The target is the S1 motif domain of polyribonucleotide nucleotidyltransferase from Sphingopyxis alaskensis.

Target sequence: GKIYDGKVVNLVDFGAFVNFMGGKDGLVHVSEIRNERVEKVADVLSEGQDVKVKVLEIDPRGKVRLSMR

Starting nanobody, numbered sequentially along the chain: EVQLVESGGGLVQPGGSLTLSCAASGFTVDDNVMAWYRQAPGKKRELVAGILWDGLLHYMDSVKGRFTISRDNAKNSVYLQMNSLRAEDTAVYYCATTLDTRTGGYIRYTKELWGQGTLVTVSS

Here is the predicted structure of the unmutated complex.
């Protein structure tokens, strides 16, 4: 899958919302941040951080699941 | 107006069970990330369980196997079934979501919404 440049816009305890493609937000679930277990999202990500993401799924309503793995 | 209203808290004995409910209005629970948090006195608020729009579930380790998050799209509600309750589960439980804003055909997630909380006390 294609890799996009993204920016972390909001952290939640189960993942991070990431803006990519100039205005789309998607969710990186905590299990998709690293290949190994991530215990706290805030230990490995910060708001405003530049990240690389790929699209796992876009549902019919436009909700996007992303991965950093 | 958007709103989350929790209910179902109360006093239970250790080993008991309790079901919390979270009724949503102004948005649909199957179109959003929904979560339960709890805060015990003197402690930081912590995530208990979450359910994504596609049904993916997340639980904190200490409640895995004892708590179940679920949703009922027809009632626009989310539930937390709590079994095998322990004294350390005593807390105010909150339902929460991150709402989207749709502008120009894009979806942005910028607003958090919280309920008022419901108290669960586990004591003999």
């Amino acid at each position: 899958g294609k890799i996009y440049d993204g920016k972390v816009v909001n952290l939640v305890d189960f993942g991070a919302f990431v803006n990519f493609m100039g205005g789309k937000d998607g969710l990186v679930h905590v299990s998709e941040i690293r290949n190994e277990r991530v215990e706290k999202v805030a230990d490995v990500l910060s708001e405003g951080q530049d990240v690389k993401v790929k699209v796992l799924e876009i549902d019919p309503r436009g909700k996007v699941r992303l991965s950093m793995r | 107006e958007v709103q989350l209203v929790e209910s179902g808290g109360g006093l239970v004995q250790p080993g008991g069970s309790l079901t919390l409910s979270c009724a949503a209005s102004g948005f649909t629970v199957d179109d959003n990330v929904m979560a339960w948090y709890r805060q015990a006195p003197g402690k930081k608020r912590e995530l208990v369980a979450g359910i994504l729009w596609d049904g993916l579930l997340h639980y904190m380790d200490s409640v895995k196997g004892r708590f179940t998050i679920s949703r009922d799209n027809a009632k626009n509600s989310v539930y937390l079934q709590m079994n095998s309750l322990r004294a350390e589960d005593t807390a105010v439980y909150y339902c929460a979501t991150t709402l989207d804003t749709r502008t120009g055909g894009y979806i942005r997630y910028t607003k958090e919404l919280w309920g008022q909380g419901t108290l669960v006390t586990v004591s003999s």

The structures here are computed rather than measured, so read every effect on binding as a prediction.

Round 1. Is L52H with R108L positive, negative or null for affinity? In the binder, CDR2 Leu52 rests against target Phe14, Leu27 and Arg65, while CDR3 Arg108 forms a salt bridge with target Asp25.

Result: Negative, the prediction says, and the starting design remains the incumbent. The variant has no reliable pose. A polar ring may suit the hydrophobic patch poorly, and leucine cannot form the salt bridge.

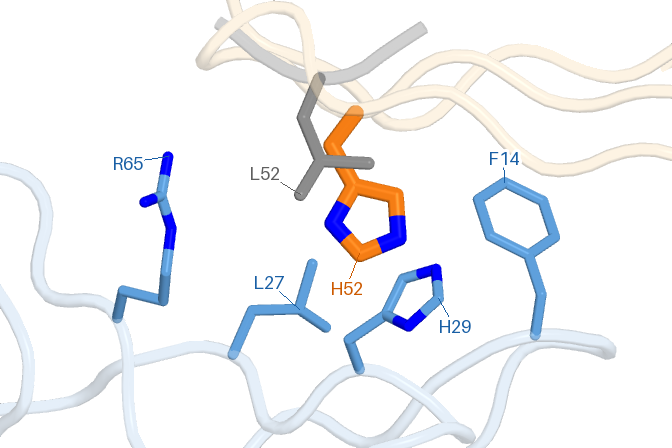
L52H beside target Phe14, Leu27, His29 and Arg65, with the old side chain gray, the new one orange and target residues blue. In every panel, a dashed line is a polar contact in that particular model; the text goes by what most predictions agree on, which may be fewer bonds.

Round 2. Do V33I, H58T, T103V and Y106G compromise binding relative to the incumbent? Binder Val33 (CDR1) and His58 (CDR2) touch target Phe14. In CDR3, Thr103 has no steady partner and Tyr106 lies against target Gly23 and Lys24.

Result: No, they are a predicted improvement, and all four carry forward. Binder Ile33 still touches target Phe14, Thr58 hydrogen-bonds to target His29, and Val103 and Gly106 make no steady contact. Binder Thr110 also reaches target Asn10 and Phe17. The added contacts may help, but no change is isolated.

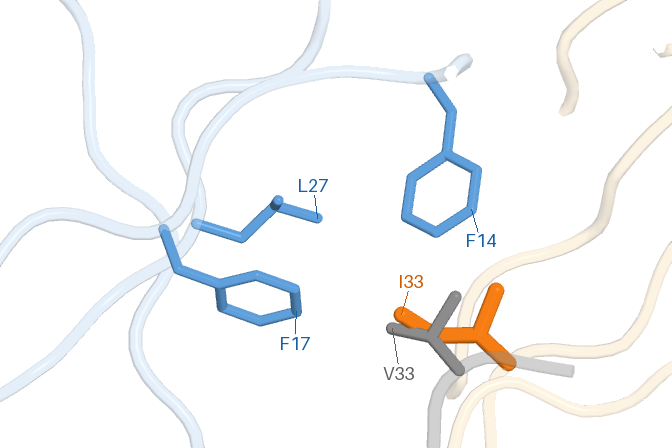
V33I with target Phe14, Phe17 and Leu27.

Round 3. Quick sanity check on W53Q with V103W: gain, loss or wash? Binder Trp53, in CDR2, lies against target Leu27, Lys63 and Arg65, while binder Val103 has no steady partner.

Result: A large predicted loss, so the incumbent stays. No convincing complex emerges. Glutamine probably cannot cover leucine and the aliphatic stems of lysine and arginine as an indole does, though the new bulk in CDR3 could also contribute.

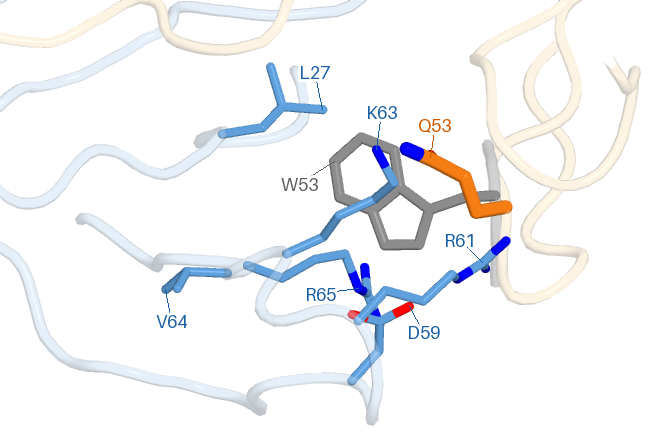
W53Q laid onto the earlier design's pose, near target Leu27, Lys63 and Arg65.

Round 4. Should T98I with E112F be considered a gain-of-binding variant? In CDR3, Thr98 grazes target Phe14, and Glu112 sits near another acid, target Asp13.

Result: Yes, it is predicted to gain binding and becomes the incumbent. Binder Ile98 now packs against target Phe14, as do binder Leu47 and Leu52, while the new Phe112 has no steady contact. Fuller burial of the target's ring and relief of charge repulsion are both plausible reasons.

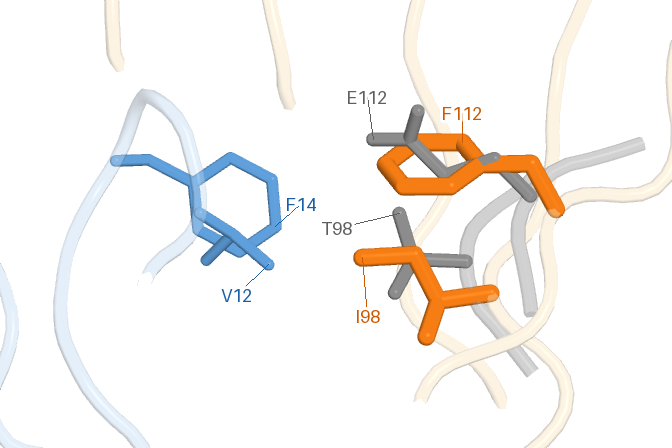
T98I and E112F with target Val12 and Phe14.

Round 5. Are I107V and K111G together positive, negative or null for affinity? Neither CDR3 residue, Ile107 or Lys111, steadily touches the target in the incumbent.

Result: Positive, most likely, by the prediction, and both are kept. Binder Val107 makes a backbone hydrogen bond with target Asp25 and meets target Gly26 and Leu27. Binder Gly106 bonds to the backbone of target Gly62, while binder Gly111 has no steady partner. Binder Asp31 and Asp100 gain salt bridges to target Lys63. The smaller side chains may let the loop settle more closely.

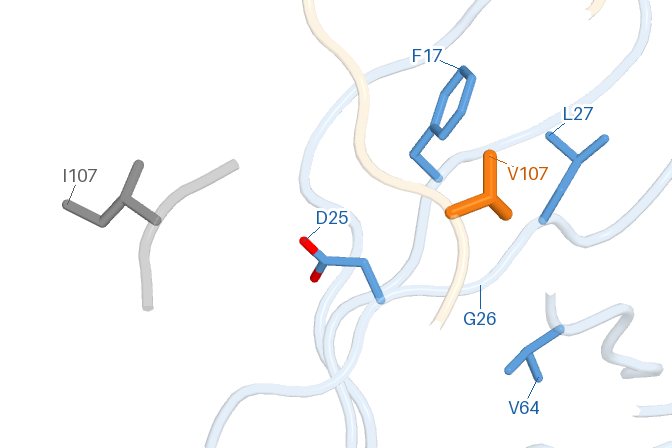
I107V, with the old binder laid onto the new pose, near target Asp25, Gly26 and Leu27.

Round 6. Do W53I, D54Q, G104E and Y109L compromise binding? In CDR2, Trp53 contacts target Leu27, Asp59, Lys63 and Arg65, and Asp54 pairs with that arginine. In CDR3, Gly104 brushes target Gly23 and Lys24, and Tyr109 covers target Asn10, Val12 and Phe17.

Result: Yes, predicted binding suffers badly, and the changes are dropped. With no dependable pose the cause is uncertain, but removing aromatic rings and a paired charge could weaken the hold of both loops.

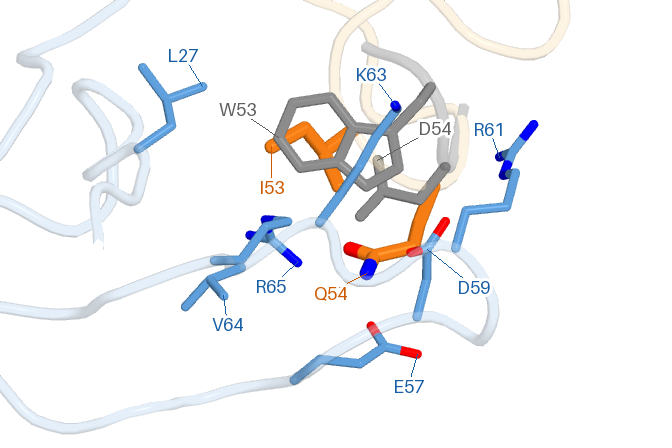
W53I and D54Q laid onto the earlier design's pose, near target Leu27, Glu57, Lys63 and Arg65.

Round 7. Quick check on L52N, L56K, R102K and V107Q: gain, loss or wash? Binder Leu52 touches target Phe14 and Leu27, and its CDR2 neighbor Leu56 touches target His29. Binder Arg102 lies near target Lys63, and binder Val107 runs along target Asp25 to Leu27.

Result: A heavy predicted loss, and nothing is kept. The binder cannot be placed with confidence. Putting polar groups where aliphatic side chains were packed is a likely cost.

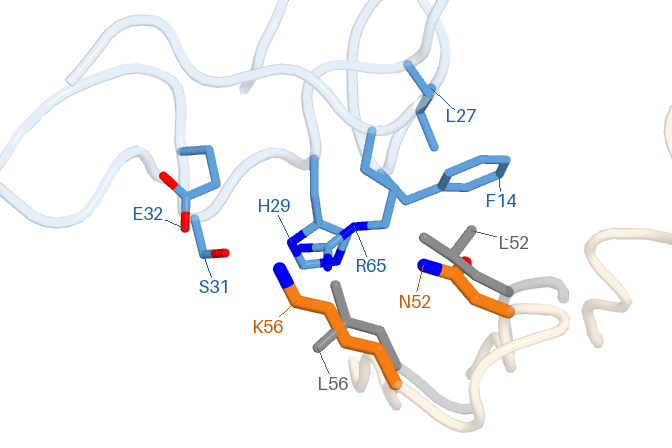
L52N and L56K laid onto the earlier design's pose, near target Phe14, Leu27 and His29.

Round 8. Should D54N with L56Y count as a gain-of-binding variant? Binder Asp54 bridges to target Arg65 but lies near the like-charged target Glu57. Binder Leu56 rests on target His29.

Result: No, it is predicted to lose much binding and is set aside. Binder Asn54 hydrogen-bonds to target Glu57 at the price of the salt bridge, and binder Tyr56 only skims target His29. The lost charge pair, the poorer packing or both seem to outweigh any relief from repulsion.

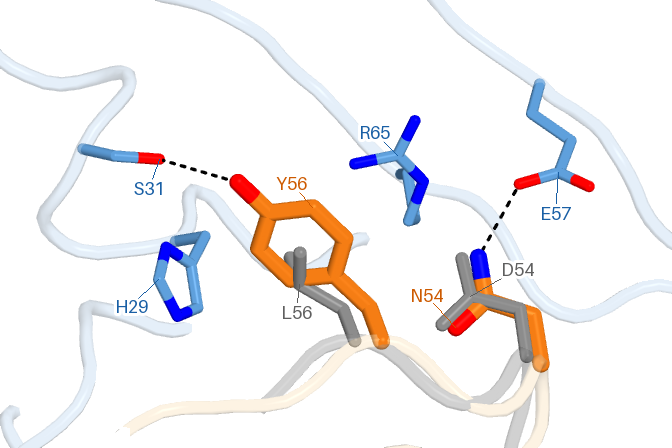
D54N and L56Y with target His29, Ser31, Glu57 and Arg65.

Round 9. How would you rate D30R with G104E for affinity: positive, negative or null? Binder Asp30, in CDR1, has a backbone hydrogen bond to target Arg61. Binder Gly104 lightly touches target Gly23 and Lys24.

Result: Null, most likely. Predicted binding is about the same, and the incumbent stays. Neither new residue holds a contact. Target Lys63 loses its salt bridge to binder Asp31 but gains a hydrogen bond to binder Asn32, which may compensate. Both changed positions appear peripheral.

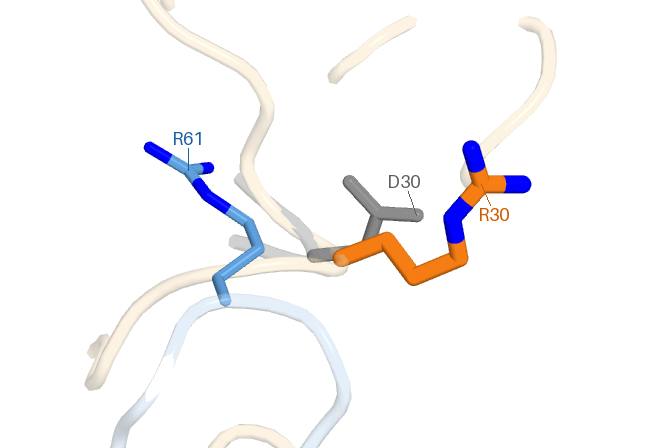
D30R with target Arg61.

Round 10. Does L52Q with G104E compromise binding? Binder Leu52 sits against target Phe14 and Leu27, while binder Gly104 just reaches target Gly23 and Lys24.

Result: Yes, severely in the prediction, so neither is adopted. Binder Gln52 keeps target Leu27 but loses Phe14, and binder Glu104 has no steady partner. Since G104E was tolerated in round 9, the likelier cause is L52Q, which brings an amide to a hydrophobic patch.

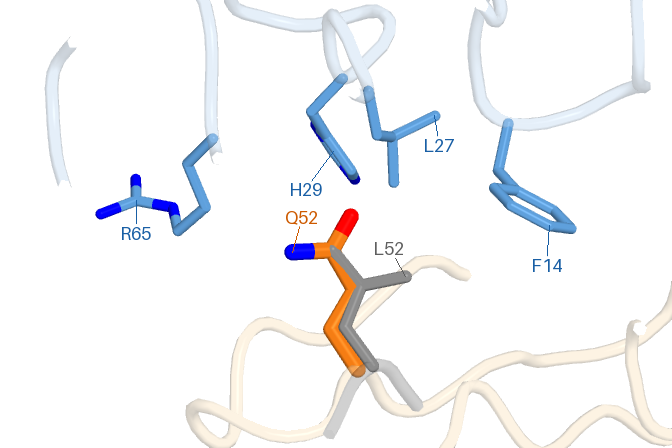
L52Q with target Phe14, Leu27, His29 and Arg65.

Round 11. Sanity check on R102D with Y109V: gain, loss or wash? Binder Arg102 is close to the like-charged target Lys63, and binder Tyr109 spans target Asn10, Val12 and Phe17.

Result: A large computed loss, and the incumbent holds. Binder Asp102 finds no salt bridge, binder Val109 reaches only target Phe17, and binder Gly106 loses its bond to target Gly62. Valine is probably too short to stand in for the ring.

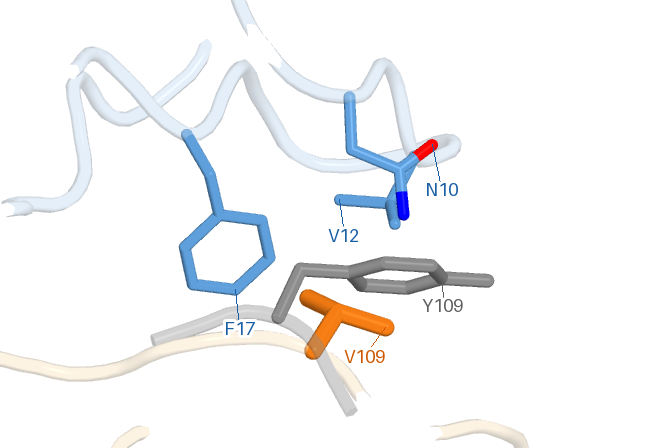
Y109V with target Asn10, Val12 and Phe17.

Round 12. Do L52W, L56H, V107W and Y109Q make a gain-of-binding variant? The binder's two leucines cover target Phe14, Leu27 and His29. Its Val107 adjoins target Asp25 to Leu27, and its Tyr109 contacts target Asn10, Val12 and Phe17.

Result: No, predicted binding falls sharply, and the set is discarded. There is no trustworthy pose to inspect. The tryptophans may crowd sites that fit smaller side chains, while glutamine gives up tyrosine's flat surface.

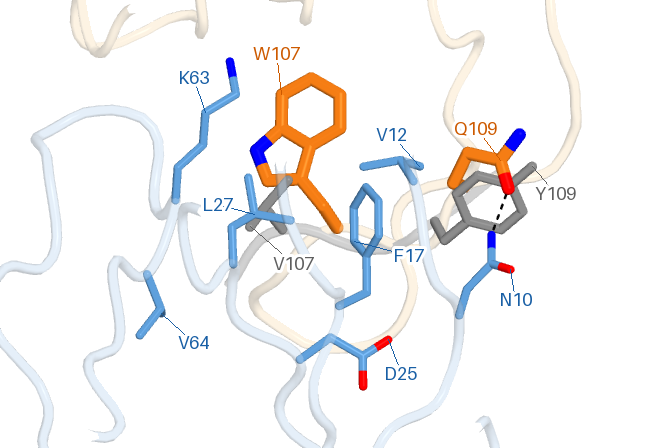
V107W and Y109Q with target Asn10, Val12, Phe17, Asp25 and Leu27.

Round 13. Are D31P, L52V, R102W and Y109R positive, negative or null for affinity? Binder Asp31, in CDR1, forms salt bridges with target Arg61 and Lys63, and binder Arg102 sits near that lysine. Binder Leu52 meets target Phe14 and Leu27, and binder Tyr109 meets target Asn10, Val12 and Phe17.

Result: Strongly negative, as modeled, and none carries forward. Binder Pro31 touches both basic residues without pairing charges, and binder Val52 retains only target Leu27. The new Trp102 and Arg109 have no steady contacts, and CDR3 loses its backbone bonds to target Asp25 and Gly62. The damage is probably shared.

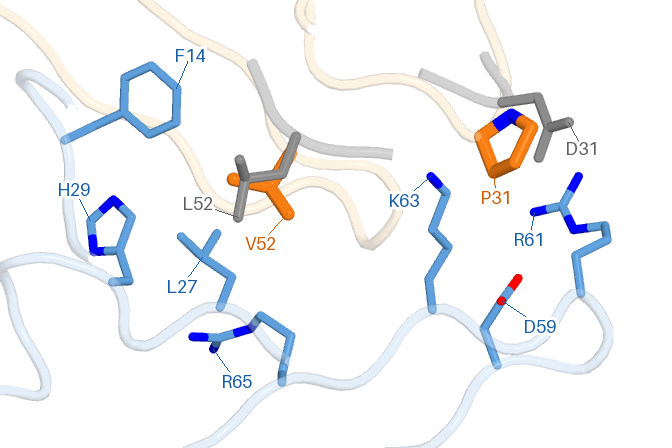
D31P and L52V with target Phe14, Leu27, Arg61 and Lys63.

Round 14. Do T28S, I33V, D100E and G106H compromise binding? In CDR1, Thr28 has no steady partner and Ile33 touches target Phe14 and Phe17. In CDR3, Asp100 packs and pairs with target Lys63, and Gly106 bonds to target Gly62.

Result: Yes, binding is predicted to weaken, and the incumbent stands. Binder Ser28 stays free, Val33 loses target Phe17, and Glu100 keeps the salt bridge without the packing. Binder His106 trades the backbone bond for contact with target Lys24. Several small losses of fit may add up.

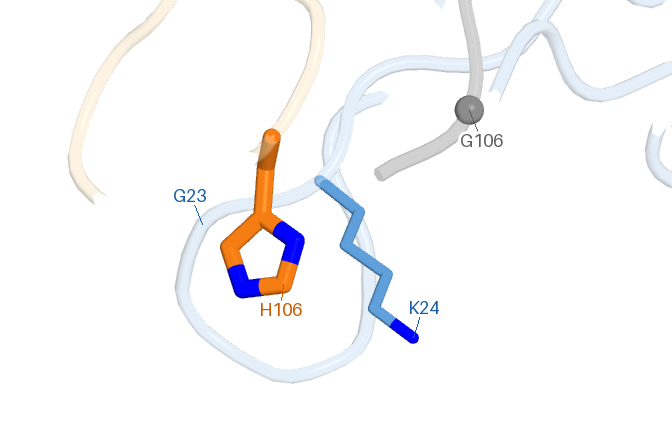
G106H, with the old binder laid onto the new pose, near target Gly23 and Lys24.

Round 15. Quick check on D31F with Y109L: gain, loss or wash? Binder Asp31 pairs with target Arg61 and Lys63, and binder Tyr109 lies across target Asn10, Val12 and Phe17.

Result: A steep predicted loss, so both are dropped. Binder Phe31 leans on the basic pair but cannot form salt bridges, and binder Leu109 holds no steady contact. CDR3 again loses its backbone bonds to target Asp25 and Gly62, suggesting that one or both original residues help seat the loop.

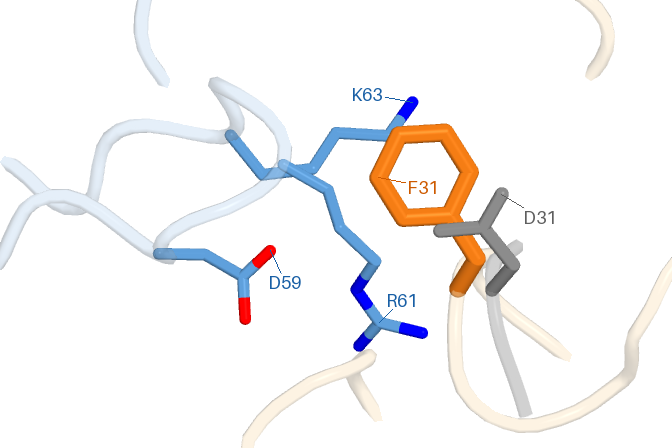
D31F with target Asp59, Arg61 and Lys63.

Round 16. Should L52Y with T58S be considered a gain-of-binding variant? Binder Leu52 contacts target Phe14 and Leu27. Binder Thr58 touches the same phenylalanine and hydrogen-bonds to target His29.

Result: No, it is expected to bind far more weakly, and the incumbent remains. The pose is unresolved. Serine preserves a hydroxyl, so tyrosine's bulk is the more obvious suspect, although threonine's methyl may matter too.

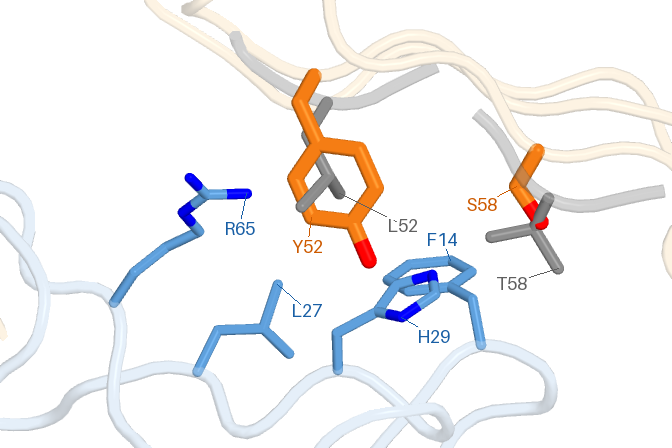
L52Y and T58S with target Phe14, Leu27, His29 and Arg65.

Round 17. How do G106H, V107I, T110G and F112D rate for affinity: positive, negative or null? Binder Gly106 and Val107 bond to the target backbone at Gly62 and Asp25, respectively. In the incumbent, Thr110 has no steady partner, and Phe112 rests on target Val12 and Phe14.

Result: Very negative in the prediction, and none is retained. Both backbone bonds disappear as binder His106 moves to target Gly23 and binder Ile107 to target Gly62 and Lys63. The new Gly110 and Asp112 make no steady contact. A shifted loop and lost aromatic packing could each contribute.

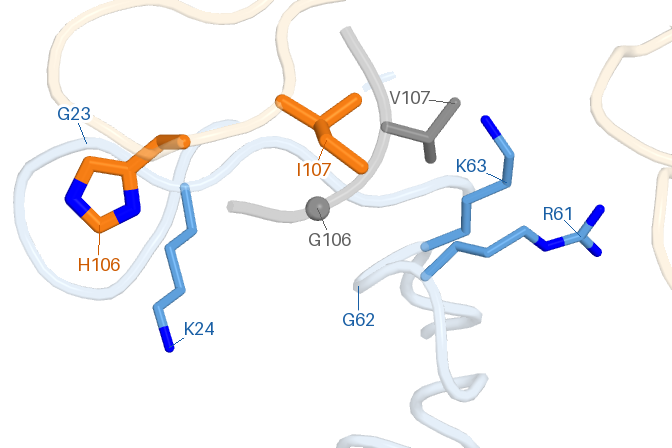
V107I and G106H, with the old binder laid onto the new pose, near target Gly23, Gly62 and Lys63.

Round 18. Do I98T, G106Y, V107I and F112P compromise binding? Binder Ile98 touches target Phe17, and binder Phe112 covers target Val12 and Phe14. Binder Gly106 bonds to target Gly62, while binder Val107 lies along target Asp25 to Leu27.

Result: Yes, by a wide predicted margin, so the incumbent is unchanged. Binder Thr98 keeps target Phe17, and binder Ile107 keeps the bond to target Asp25 but leaves Gly26 and Leu27. Binder Tyr106 exchanges target Gly62 for Gly23 and Lys24, and the new Pro112 has no steady contact. Restoring three starting residues probably undoes earlier gains, and proline removes an aromatic contact besides.

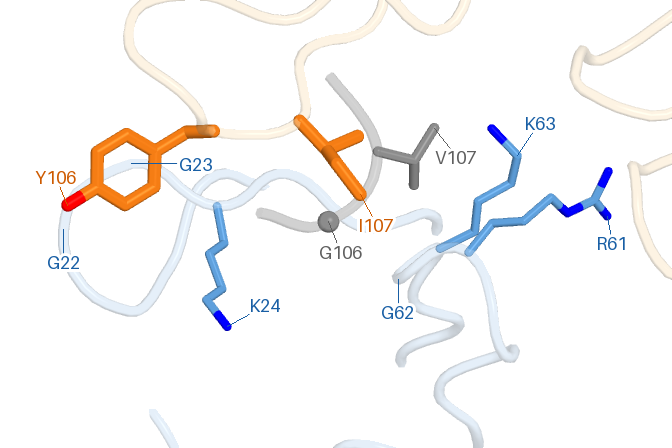
V107I and G106Y, with the old binder laid onto the new pose, near target Gly23, Lys24 and Gly62.

Round 19. Quick sanity check on D31G, G104S, R108S and Y109I: gain, loss or wash? Binder Asp31 pairs with target Arg61 and Lys63, and binder Arg108 with target Asp25. Binder Gly104 grazes target Gly23 and Lys24, and binder Tyr109 covers target Asn10, Val12 and Phe17.

Result: A predicted loss, and the changes are not kept. Binder Gly31 and Ser108 only brush their former partners, Ser104 has no steady contact, and Ile109 retains just target Phe17. Lost salt bridges and reduced packing are likely causes, but the contacts do not explain why the drop is milder than in round 11.

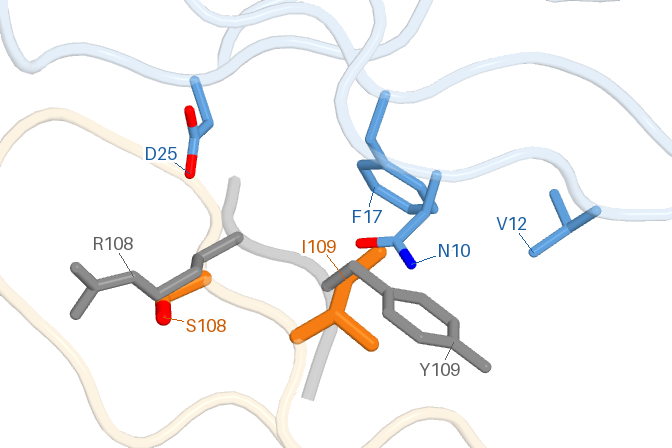
Y109I and R108S with target Asn10, Val12, Phe17 and Asp25.

The best design overall is the incumbent from round 5, predicted to bind far better than the start, with a confidently modeled interface. It carries V33I, H58T, T98I, T103V, Y106G, I107V, K111G and E112F.

Final sequence: EVQLVESGGGLVQPGGSLTLSCAASGFTVDDNIMAWYRQAPGKKRELVAGILWDGLLTYMDSVKGRFTISRDNAKNSVYLQMNSLRAEDTAVYYCATILDTRVGGGVRYTGFLWGQGTLVTVSS

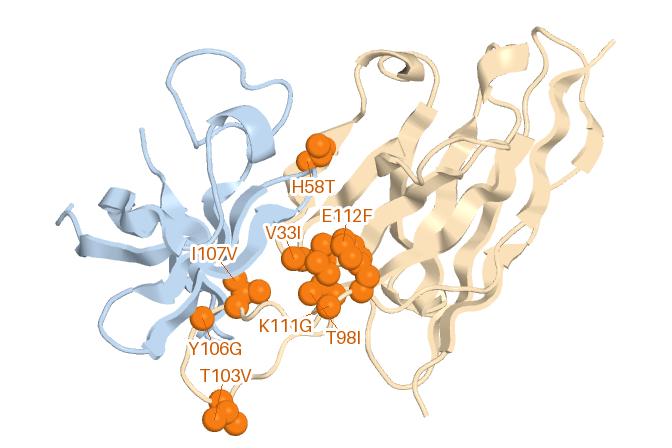
The whole final complex, with the target pale blue, the binder pale orange and side chains that differ from the start as orange spheres.

The predictions favor a binder that covers target Val12, Phe14, Phe17 and Leu27 with well-fitted hydrophobic side chains. On the binder, that means isoleucine at 33 and 98, leucine at 52, and aromatic rings at Trp53, Tyr109 and Phe112, with Leu56 and Thr58 meeting target His29. They also favor compact Gly106 and Val107 where CDR3 bonds to the target backbone. Around this core, the favored charges are complementary: binder Asp31, Asp54 and Asp100 face the target's Arg61, Lys63 and Arg65 cluster, and binder Arg108 faces target Asp25.

The predictions argue against polar, aromatic or shorter replacements for binder Leu52, removing the rings at 53, 109 or 112, adding bulk at 106 and 107, and neutralizing the paired charges. Binder positions 30 and 104 appear more forgiving. Because the changes always came in groups, each preference at a single position remains an inference.